# Antibody variants against a bacterial CopC domain-containing protein

The target is a bacterial CopC domain-containing protein: MKRVILSLLLIVAASSATLEGHAFLERAEPAVGSAVQQSPRQVGIWFSEEIEPALSTIQIFDASGKEVDKHDVHLDRSNHALLRISLQPLQVGTYKVVWRVGSIDTHVTKGSFTFRVVR

The starting antibody Fv, numbered sequentially along each chain: VH: QVQLVQSGAEVKKPGSSVKVSCKASGYTFTNYAISWVRQAPGQGLEYLGIINILEDAKNYNEKFKGRVTITADKSTSTAYMELSSLRSEDTAVYYCARERRDFGSDDDDFDVWGQGTMVTVSS VL: DVVMTQSPLSLPVTLGQPASISCRSSQSVVNSYGINFLYWFQQRPGQSPRRLIYEASNRASGVPDRFSGSGSGTDFTLKISRVEAEDVGVYYCMQWYYTPATFGQGTKLEIK

This is the structural model for those sequences.
Amino acid sequence: MKRVILSLLLIVAASSATLEGHAFLERAEPAVGSAVQQSPRQVGIWFSEEIEPALSTIQIFDASGKEVDKHDVHLDRSNHALLRISLQPLQVGTYKVVWRVGSIDTHVTKGSFTFRVVR
Amino acid sequence: QVQLVQSGAEVKKPGSSVKVSCKASGYTFTNYAISWVRQAPGQGLEYLGIINILEDAKNYNEKFKGRVTITADKSTSTAYMELSSLRSEDTAVYYCARERRDFGSDDDDFDVWGQGTMVTVSS
Amino acid sequence: DVVMTQSPLSLPVTLGQPASISCRSSQSVVNSYGINFLYWFQQRPGQSPRRLIYEASNRASGVPDRFSGSGSGTDFTLKISRVEAEDVGVYYCMQWYYTPATFGQGTKLEIK
Repeated sequence: MKRVILSLLLIVAASSATLEGHAFLERAEPAVGSAVQQSPRQVGIWFSEEIEPALSTIQIFDASGKEVDKHDVHLDRSNHALLRISLQPLQVGTYKVVWRVGSIDTHVTKGSFTFRVVR
Repeated sequence: QVQLVQSGAEVKKPGSSVKVSCKASGYTFTNYAISWVRQAPGQGLEYLGIINILEDAKNYNEKFKGRVTITADKSTSTAYMELSSLRSEDTAVYYCARERRDFGSDDDDFDVWGQGTMVTVSS
Repeated sequence: DVVMTQSPLSLPVTLGQPASISCRSSQSVVNSYGINFLYWFQQRPGQSPRRLIYEASNRASGVPDRFSGSGSGTDFTLKISRVEAEDVGVYYCMQWYYTPATFGQGTKLEIK
């Protein structure tokens, strides 16, 4: 428990000192690395700060590299740190989420993660 | 059938508050957001704010900051909008409207509005 | 706030003739992939608003195909190919790419 608290504090302190104005992924739905039993209707990504939608994208690819999102990336209307995009119906398989976000200060960060649709 | 049914008309004095209810039926309440819009007599539409029911996340139009409070009760499938420090300029019909919390290019159910609630502010 | 400007504000139309309503936004409401967060609403006399068009060009369920939307970025148009008596009312464009959502002033359509 103390090691986890220290690790979180160090991450937050380093991020605040060196990466001011950079948005970081805090959580996602579907969760990073998760398996879900039903095709999700959307991907949502919660960031550490408010996002500029004009500087931001999310793409979702199936295992063959086909893009399976509906291109409608936008901010959640009630939470401007939450970026959303709708999905086409998904088959069983592994999906890669590739994201790029601009903070309000115009700094850009990017990353990726996977989730799976199972049985 | 999907419905939003609002509370009845109210007459209020300046300086008081009003709380308008919006009862949802025919769908899963927590899967959607509820937004509030008003229309002064003979005027256009003006956005007040939104609540995402599941997340309990709220956003208000800055023009009403400090005077508007939007809440929801999941157990009764009812959203509320409270406007305080009422002025005569707040005389309007107040509407709730349902928004899908996961807006998409094929969201045909996005256009569900309550019947409106007339709020008259007079001395 | 994104300012939405409609023209005309008053639109008398002969029954069976076409109608066209313009909406211009002060900022672009298109995302990086070309999706426009621009909506059209109809408000018949004494009724709540009803969505006609979402994402600039898609008709909402139950909207007759005589209604069509077009445009991108900052310039948008709603067209009614043949105006019917039931089309009397006020038409609003709305953007919700940026918060707050903002509406045009409205265009009152009347049969002359």

All structures and outcomes here are computed predictions, with no laboratory measurement behind them.

## 1. Light-chain Y33D

The starting design is our first template, the best design so far against which a candidate is compared. Y33D replaces a light-chain tyrosine lying against target Thr57, His71 and Val73. The candidate ranks about the same, so the template stays. Aspartate keeps only the His71 contact, while heavy-chain Glu99 gains a salt bridge to target Arg77. The ring appears dispensable.

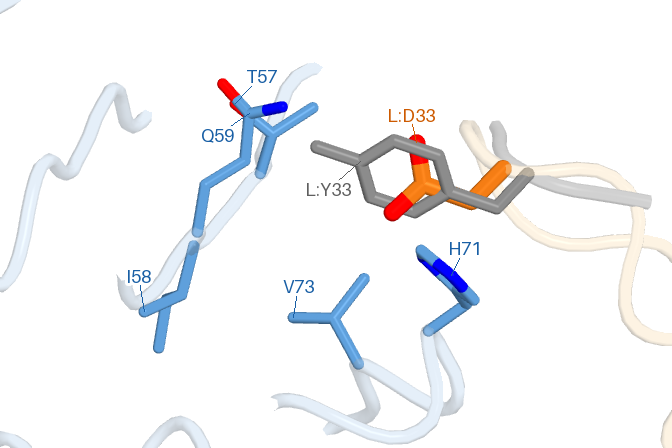
Light-chain Y33D near target Thr57, His71 and Val73, with the old side chain gray, the new one orange and target residues blue. Dashes in these pictures mark polar contacts in a single prediction; the text counts only contacts that most of the models share.

## 2. Light-chain S32D

Light-chain Ser32, which grazes target Ser56, Thr57 and Val73, becomes aspartate. This ranks far worse and is dropped. The prediction cannot place the antibody reliably, so a poor fit for the carboxylate beside these uncharged residues is only a guess.

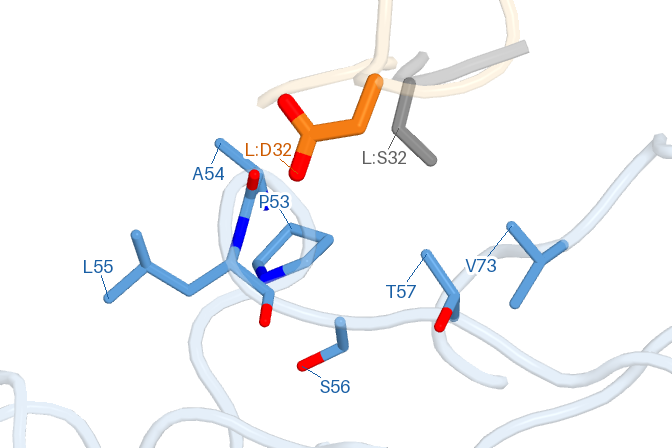
Light-chain S32D, superimposed on the template's pose, near target Ser56, Thr57 and Val73.

## 3. Heavy-chain I50L and R100I

Heavy-chain Ile50 rests on target Arg77 and Ser78, and heavy-chain Arg100 sits near the similarly charged target Arg41. With I50L and R100I together, the ranking hardly moves, and neither is kept. Leucine preserves the packing, while the new isoleucine finds no steady partner. Any relief of repulsion may be offset by losses elsewhere, including the salt bridge from heavy-chain Asp102 to target Arg41.

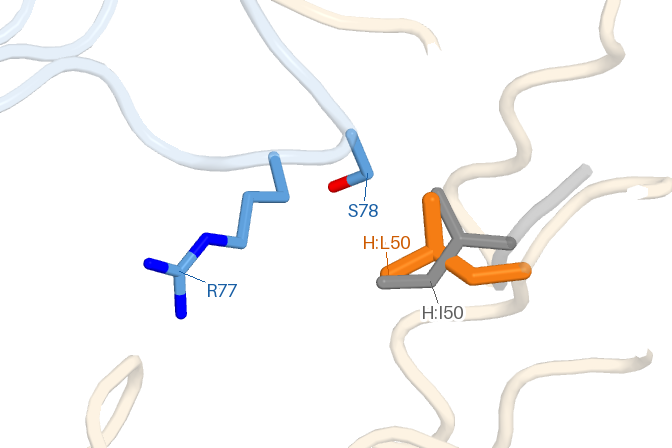
Heavy-chain I50L beside target Arg77 and Ser78.

## 4. Heavy-chain D109V

D109V replaces a CDR-H3 aspartate that has no consistent target contact. The candidate ranks far better and becomes the template.

Valine itself only brushes target Arg77, but its loop engages differently. Heavy-chain Glu99 forms a salt bridge with target Arg77, heavy-chain Arg101 leans on target Arg84, and heavy-chain Phe103 hydrogen-bonds to target Arg41, backbone to backbone. Heavy-chain Asp102 gives up its salt bridge. The benefit is probably indirect, with valine favoring a loop conformation that fits better.

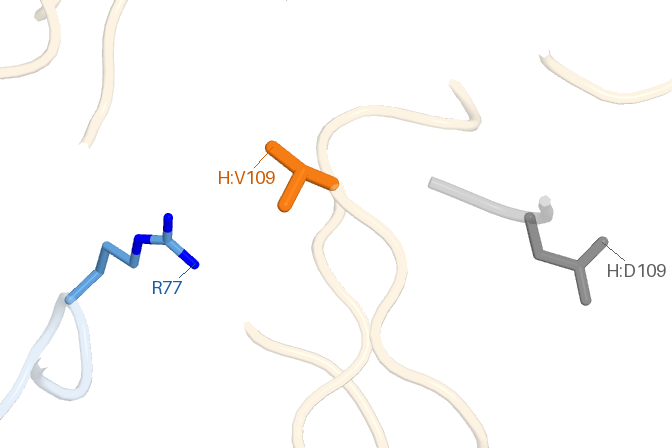
Heavy-chain D109V near target Arg77, with the earlier antibody superimposed on the new pose.

## 5. Heavy-chain R100K

Heavy-chain Arg100, now without a steady target partner, becomes lysine. The result ranks worse and is set aside. Lysine has no steady partner either, so the contacts do not explain the drop.

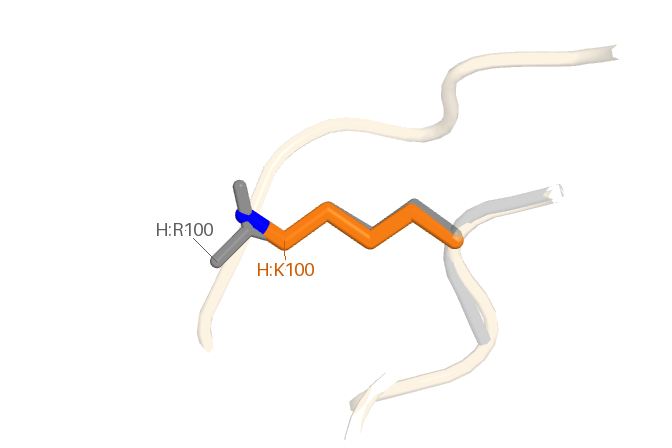
Heavy-chain R100K, with no target residue close enough to draw.

## 6. Heavy-chain R101H and light-chain W96D

Heavy-chain Arg101 makes a salt bridge to target Asp76, hydrogen-bonds to target His74 and lies along target Arg84. Light-chain Trp96 holds target Arg77 through packing and a backbone hydrogen bond. Replacing both ranks worse, leaving the template unchanged.

Histidine retains the Arg84 contacts but loses His74 and offers Asp76 only a hydrogen bond. The new aspartate gains a salt bridge to Arg77 but lacks the backbone bond. Either replacement could be responsible.

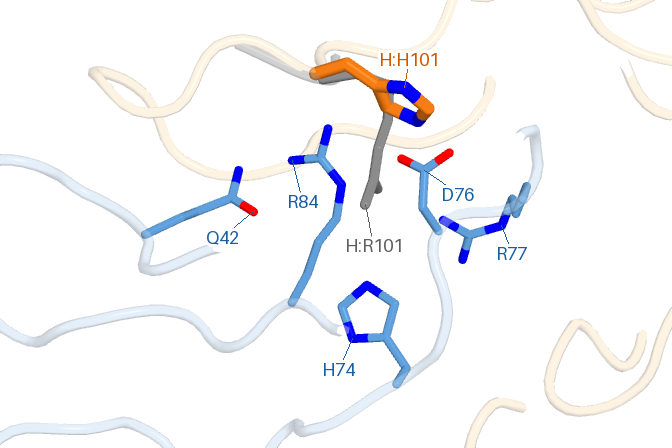
Heavy-chain R101H among target His74, Asp76, Arg77 and Arg84.

## 7. Heavy-chain V109R and light-chain T99E

Heavy-chain Val109, skimming target Arg77, becomes arginine, and light-chain Thr99, against target His80, becomes glutamate. The pair ranks far worse and is discarded. Glutamate still meets His80, but the arginine puts positive charge beside Arg77, and heavy-chain Arg101 and Glu55 lose their salt bridges. Repulsion is a plausible cause, though the two effects are not separated.

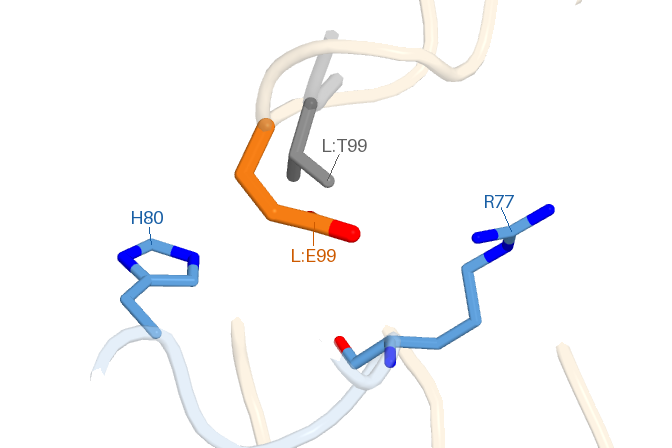
Light-chain T99E with target Arg77 and His80.

## 8. Heavy-chain F103G

Heavy-chain Phe103 covers a strand surface formed by target Glu29, Gln42, Val43, Gly44, Trp46 and Arg84, and pairs with the backbone of target Arg41 and Gln42. With glycine here the candidate ranks worse, so phenylalanine stays. Only a backbone hydrogen bond to Gln42 remains at this position, suggesting that the ring's broad packing anchors the loop.

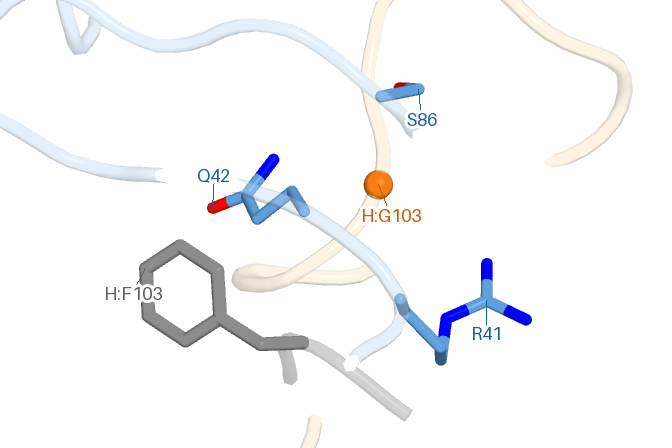
Heavy-chain F103G near target Arg41, Gln42 and Ser86, with the earlier antibody superimposed on the new pose.

## 9. Heavy-chain N52D and G104L

Both residues make only glancing contacts, heavy-chain Asn52 with target Asp76, Ser78 and Arg84, and heavy-chain Gly104 with target Arg41. The double replacement ranks better and is carried forward.

Leucine now rests on target Gln38, while the aspartate sits near the like charge of target Asp76. Heavy-chain Asp107 gains a salt bridge to target Arg77, and light-chain Ser32 a hydrogen bond to the backbone of target Ser56. These additions may outweigh the repulsion, but neither replacement can be credited alone.

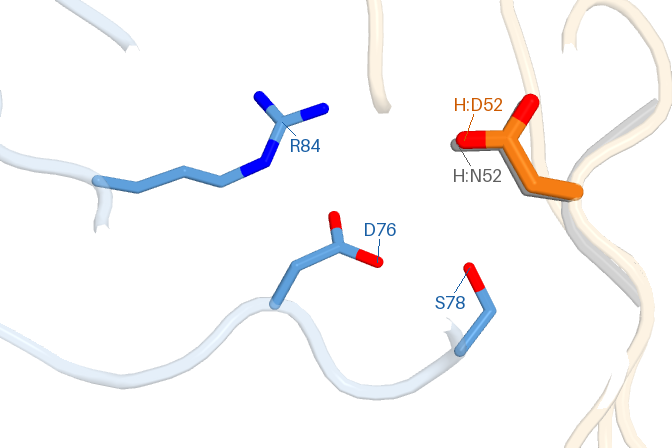
Heavy-chain N52D near target Asp76, Ser78 and Arg84.

## 10. Light-chain N31D

Light-chain Asn31 hydrogen-bonds to the backbone of target His71 and Val73. Aspartate in its place ranks far worse and is not kept. Both bonds disappear, as do those from light-chain Ser32 and Tyr39. Aspartate has nearly the same shape but lacks the amide's hydrogen-bond donor, which likely matters here, and its charge may also suit nearby target Asp72 poorly.

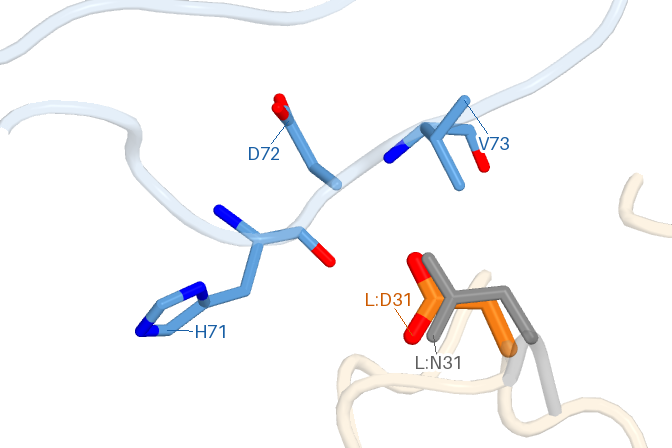
Light-chain N31D beside target His71, Asp72 and Val73.

## 11. Light-chain Y33K

Lysine replaces light-chain Tyr33, which still lies across target Thr57, His71 and Val73. The candidate ranks level with the template, which stays. Like aspartate earlier, lysine contacts only His71. Tolerance of either charge suggests a permissive position.

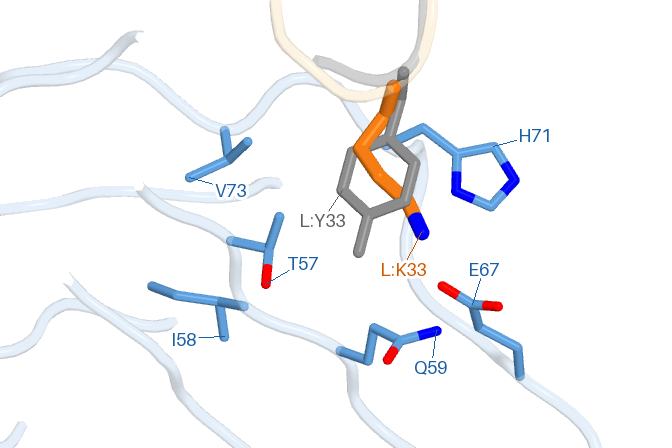
Light-chain Y33K near target Thr57, Glu67, His71 and Val73.

## 12. Light-chain Y39R

Y39R replaces a light-chain tyrosine that hydrogen-bonds to target Arg77. It ranks far worse, and tyrosine is retained. The arginine makes no lasting target contact, and CDR-H3 contacts reshuffle, with heavy-chain Arg101 losing its salt bridge to target Asp76. A long cation probably disrupts the site that receives Arg77.

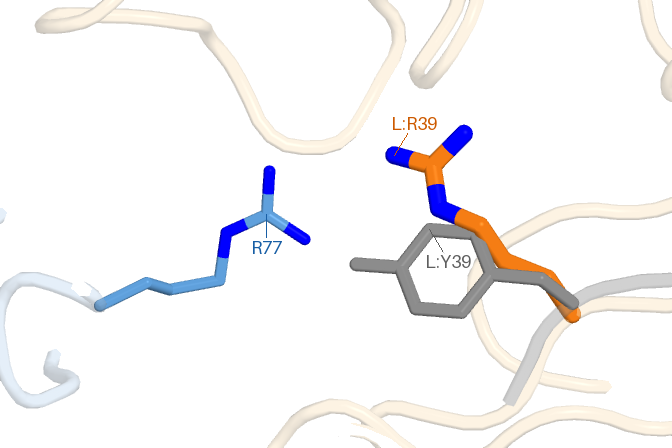
Light-chain Y39R with target Arg77.

## 13. Heavy-chain A57P

Heavy-chain Ala57 in CDR-H2 touches target Ser78. Proline here leaves the ranking essentially unchanged and is not adopted. It keeps that contact and also reaches target Asn79, which apparently adds little.

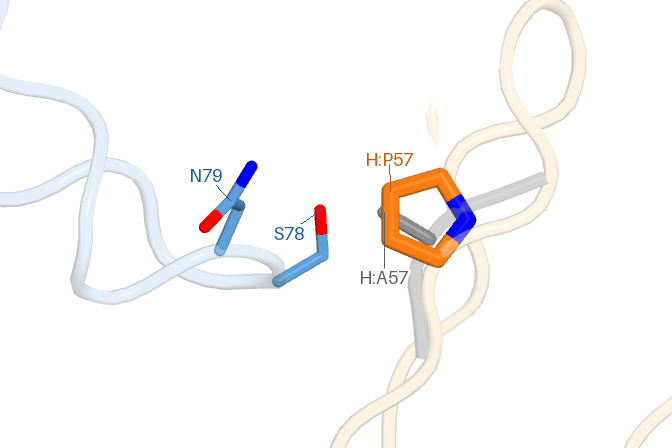
Heavy-chain A57P beside target Ser78 and Asn79.

## 14. Heavy-chain L104Q and light-chain I35T

Heavy-chain Leu104 sits on target Gln38, and light-chain Ile35 on target His71 and Asp72. Making both polar yields a similar rank, so the template holds. Glutamine still meets Gln38, while threonine touches Asp72 and hydrogen-bonds to the His71 backbone. Neither position seems to require a hydrophobic side chain.

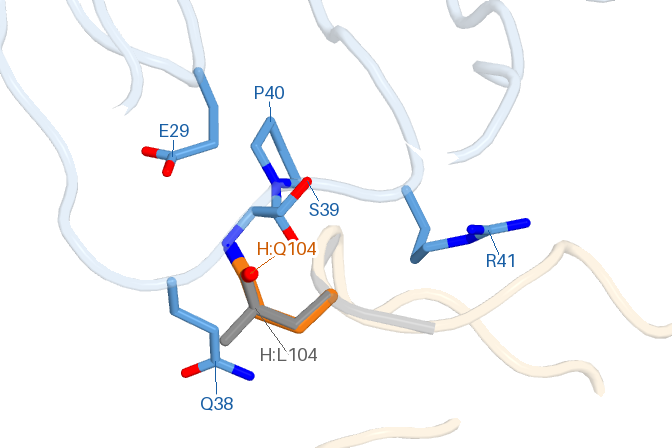
Heavy-chain L104Q near target Gln38, Ser39, Pro40 and Arg41.

## 15. Heavy-chain F103K

Heavy-chain Phe103, spread over the target strands around Gly44 and Trp46, now becomes lysine. This candidate ranks far worse and is dropped. Lysine merely grazes target Arg41 and Gln42, and heavy-chain Asp102 and Ser105 lose their backbone hydrogen bonds to Gln42. As with glycine, losing the ring probably loosens the loop, and a positive charge near the target's arginines may add to the cost.

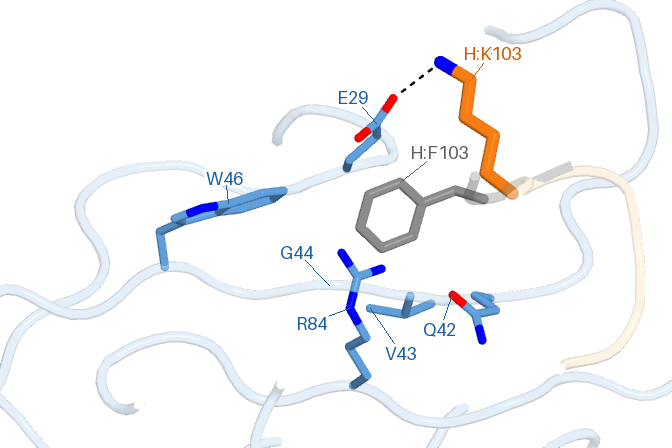
Heavy-chain F103K with target Glu29, Gln42, Val43, Gly44, Trp46 and Arg84.

## 16. Heavy-chain D107P

Proline replaces heavy-chain Asp107, which forms a salt bridge with target Arg77. The candidate ranks better and takes over as the template. Proline settles against target Gln42 and Ser86, while light-chain Thr99 loses a hydrogen bond to target His80. New packing and a stiffer loop may more than repay the lost bridge, especially as heavy-chain Glu99 still pairs with Arg77.

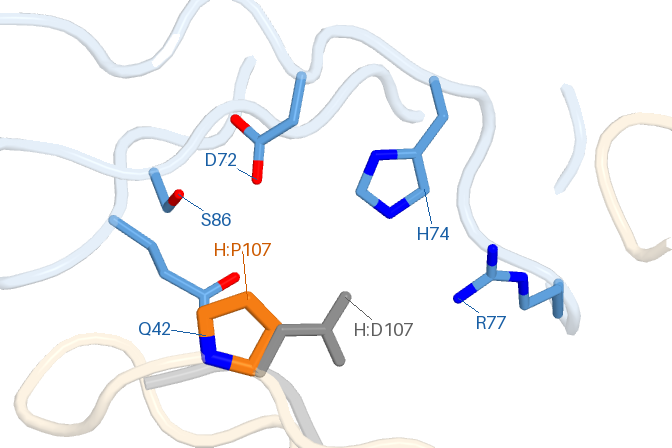
Heavy-chain D107P near target Gln42, Arg77 and Ser86.

## 17. Light-chain I35Q

Light-chain Ile35, against target His71 and Asp72, becomes glutamine. There is no appreciable change in rank, and isoleucine stays. Glutamine contacts only Asp72, so this position's packing against His71 appears to contribute little.

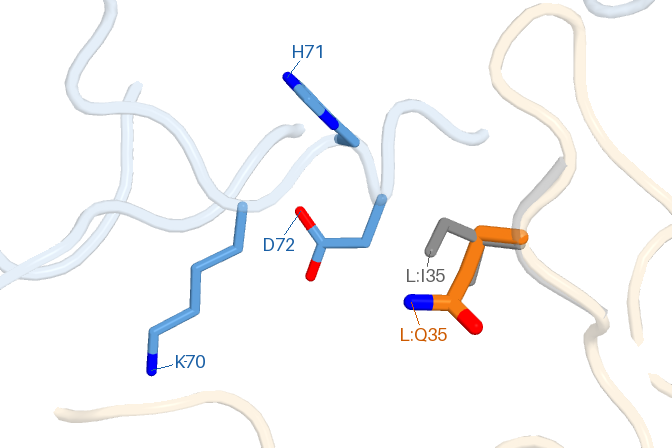
Light-chain I35Q beside target Lys70, His71 and Asp72.

## The best design and what the predictions favor

Candidate 16 is the best overall: VH: QVQLVQSGAEVKKPGSSVKVSCKASGYTFTNYAISWVRQAPGQGLEYLGIIDILEDAKNYNEKFKGRVTITADKSTSTAYMELSSLRSEDTAVYYCARERRDFLSDPDVFDVWGQGTMVTVSS VL: DVVMTQSPLSLPVTLGQPASISCRSSQSVVNSYGINFLYWFQQRPGQSPRRLIYEASNRASGVPDRFSGSGSGTDFTLKISRVEAEDVGVYYCMQWYYTPATFGQGTKLEIK

It carries heavy-chain N52D, G104L, D107P and D109V, ranks far better than the start, and has a confidently predicted interface.

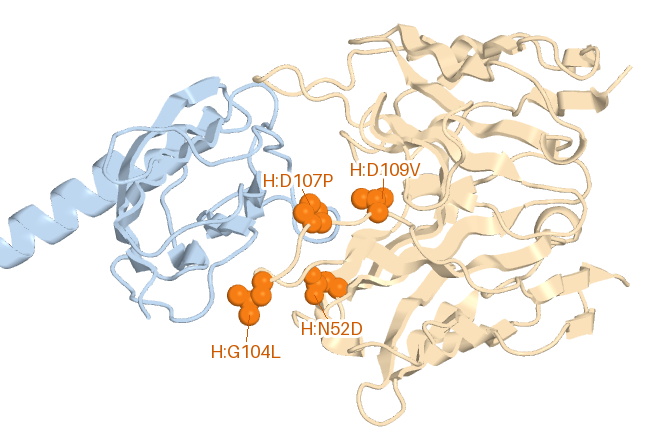
The whole final complex, with the target pale blue, the antibody pale orange and side chains that differ from the start as orange spheres.

The predictions favor a CDR-H3 fitted against the target's strands. On the heavy chain, that means an aromatic ring at 103, backbone hydrogen bonds to target Gln42, and proline at 107 and valine at 109 in preference to aspartates. Heavy-chain Asp52 and Leu104 are supported only as a pair, and heavy-chain Arg101, bridging to target Asp76, is probably worth preserving.

Target Arg77 appears best received by an acid and aromatics, here heavy-chain Glu99 with light-chain Trp96 and Tyr39. The target backbone at His71 and Val73 favors a neutral amide at light-chain 31.

The replacements to avoid are aspartate at light-chain 31 or 32, glycine or lysine at heavy-chain 103, lysine at heavy-chain 100, and arginine at light-chain 39 and probably at heavy-chain 109. Light-chain 33 and 35 and heavy-chain 57 tolerate the alternatives tried, with no predicted gain.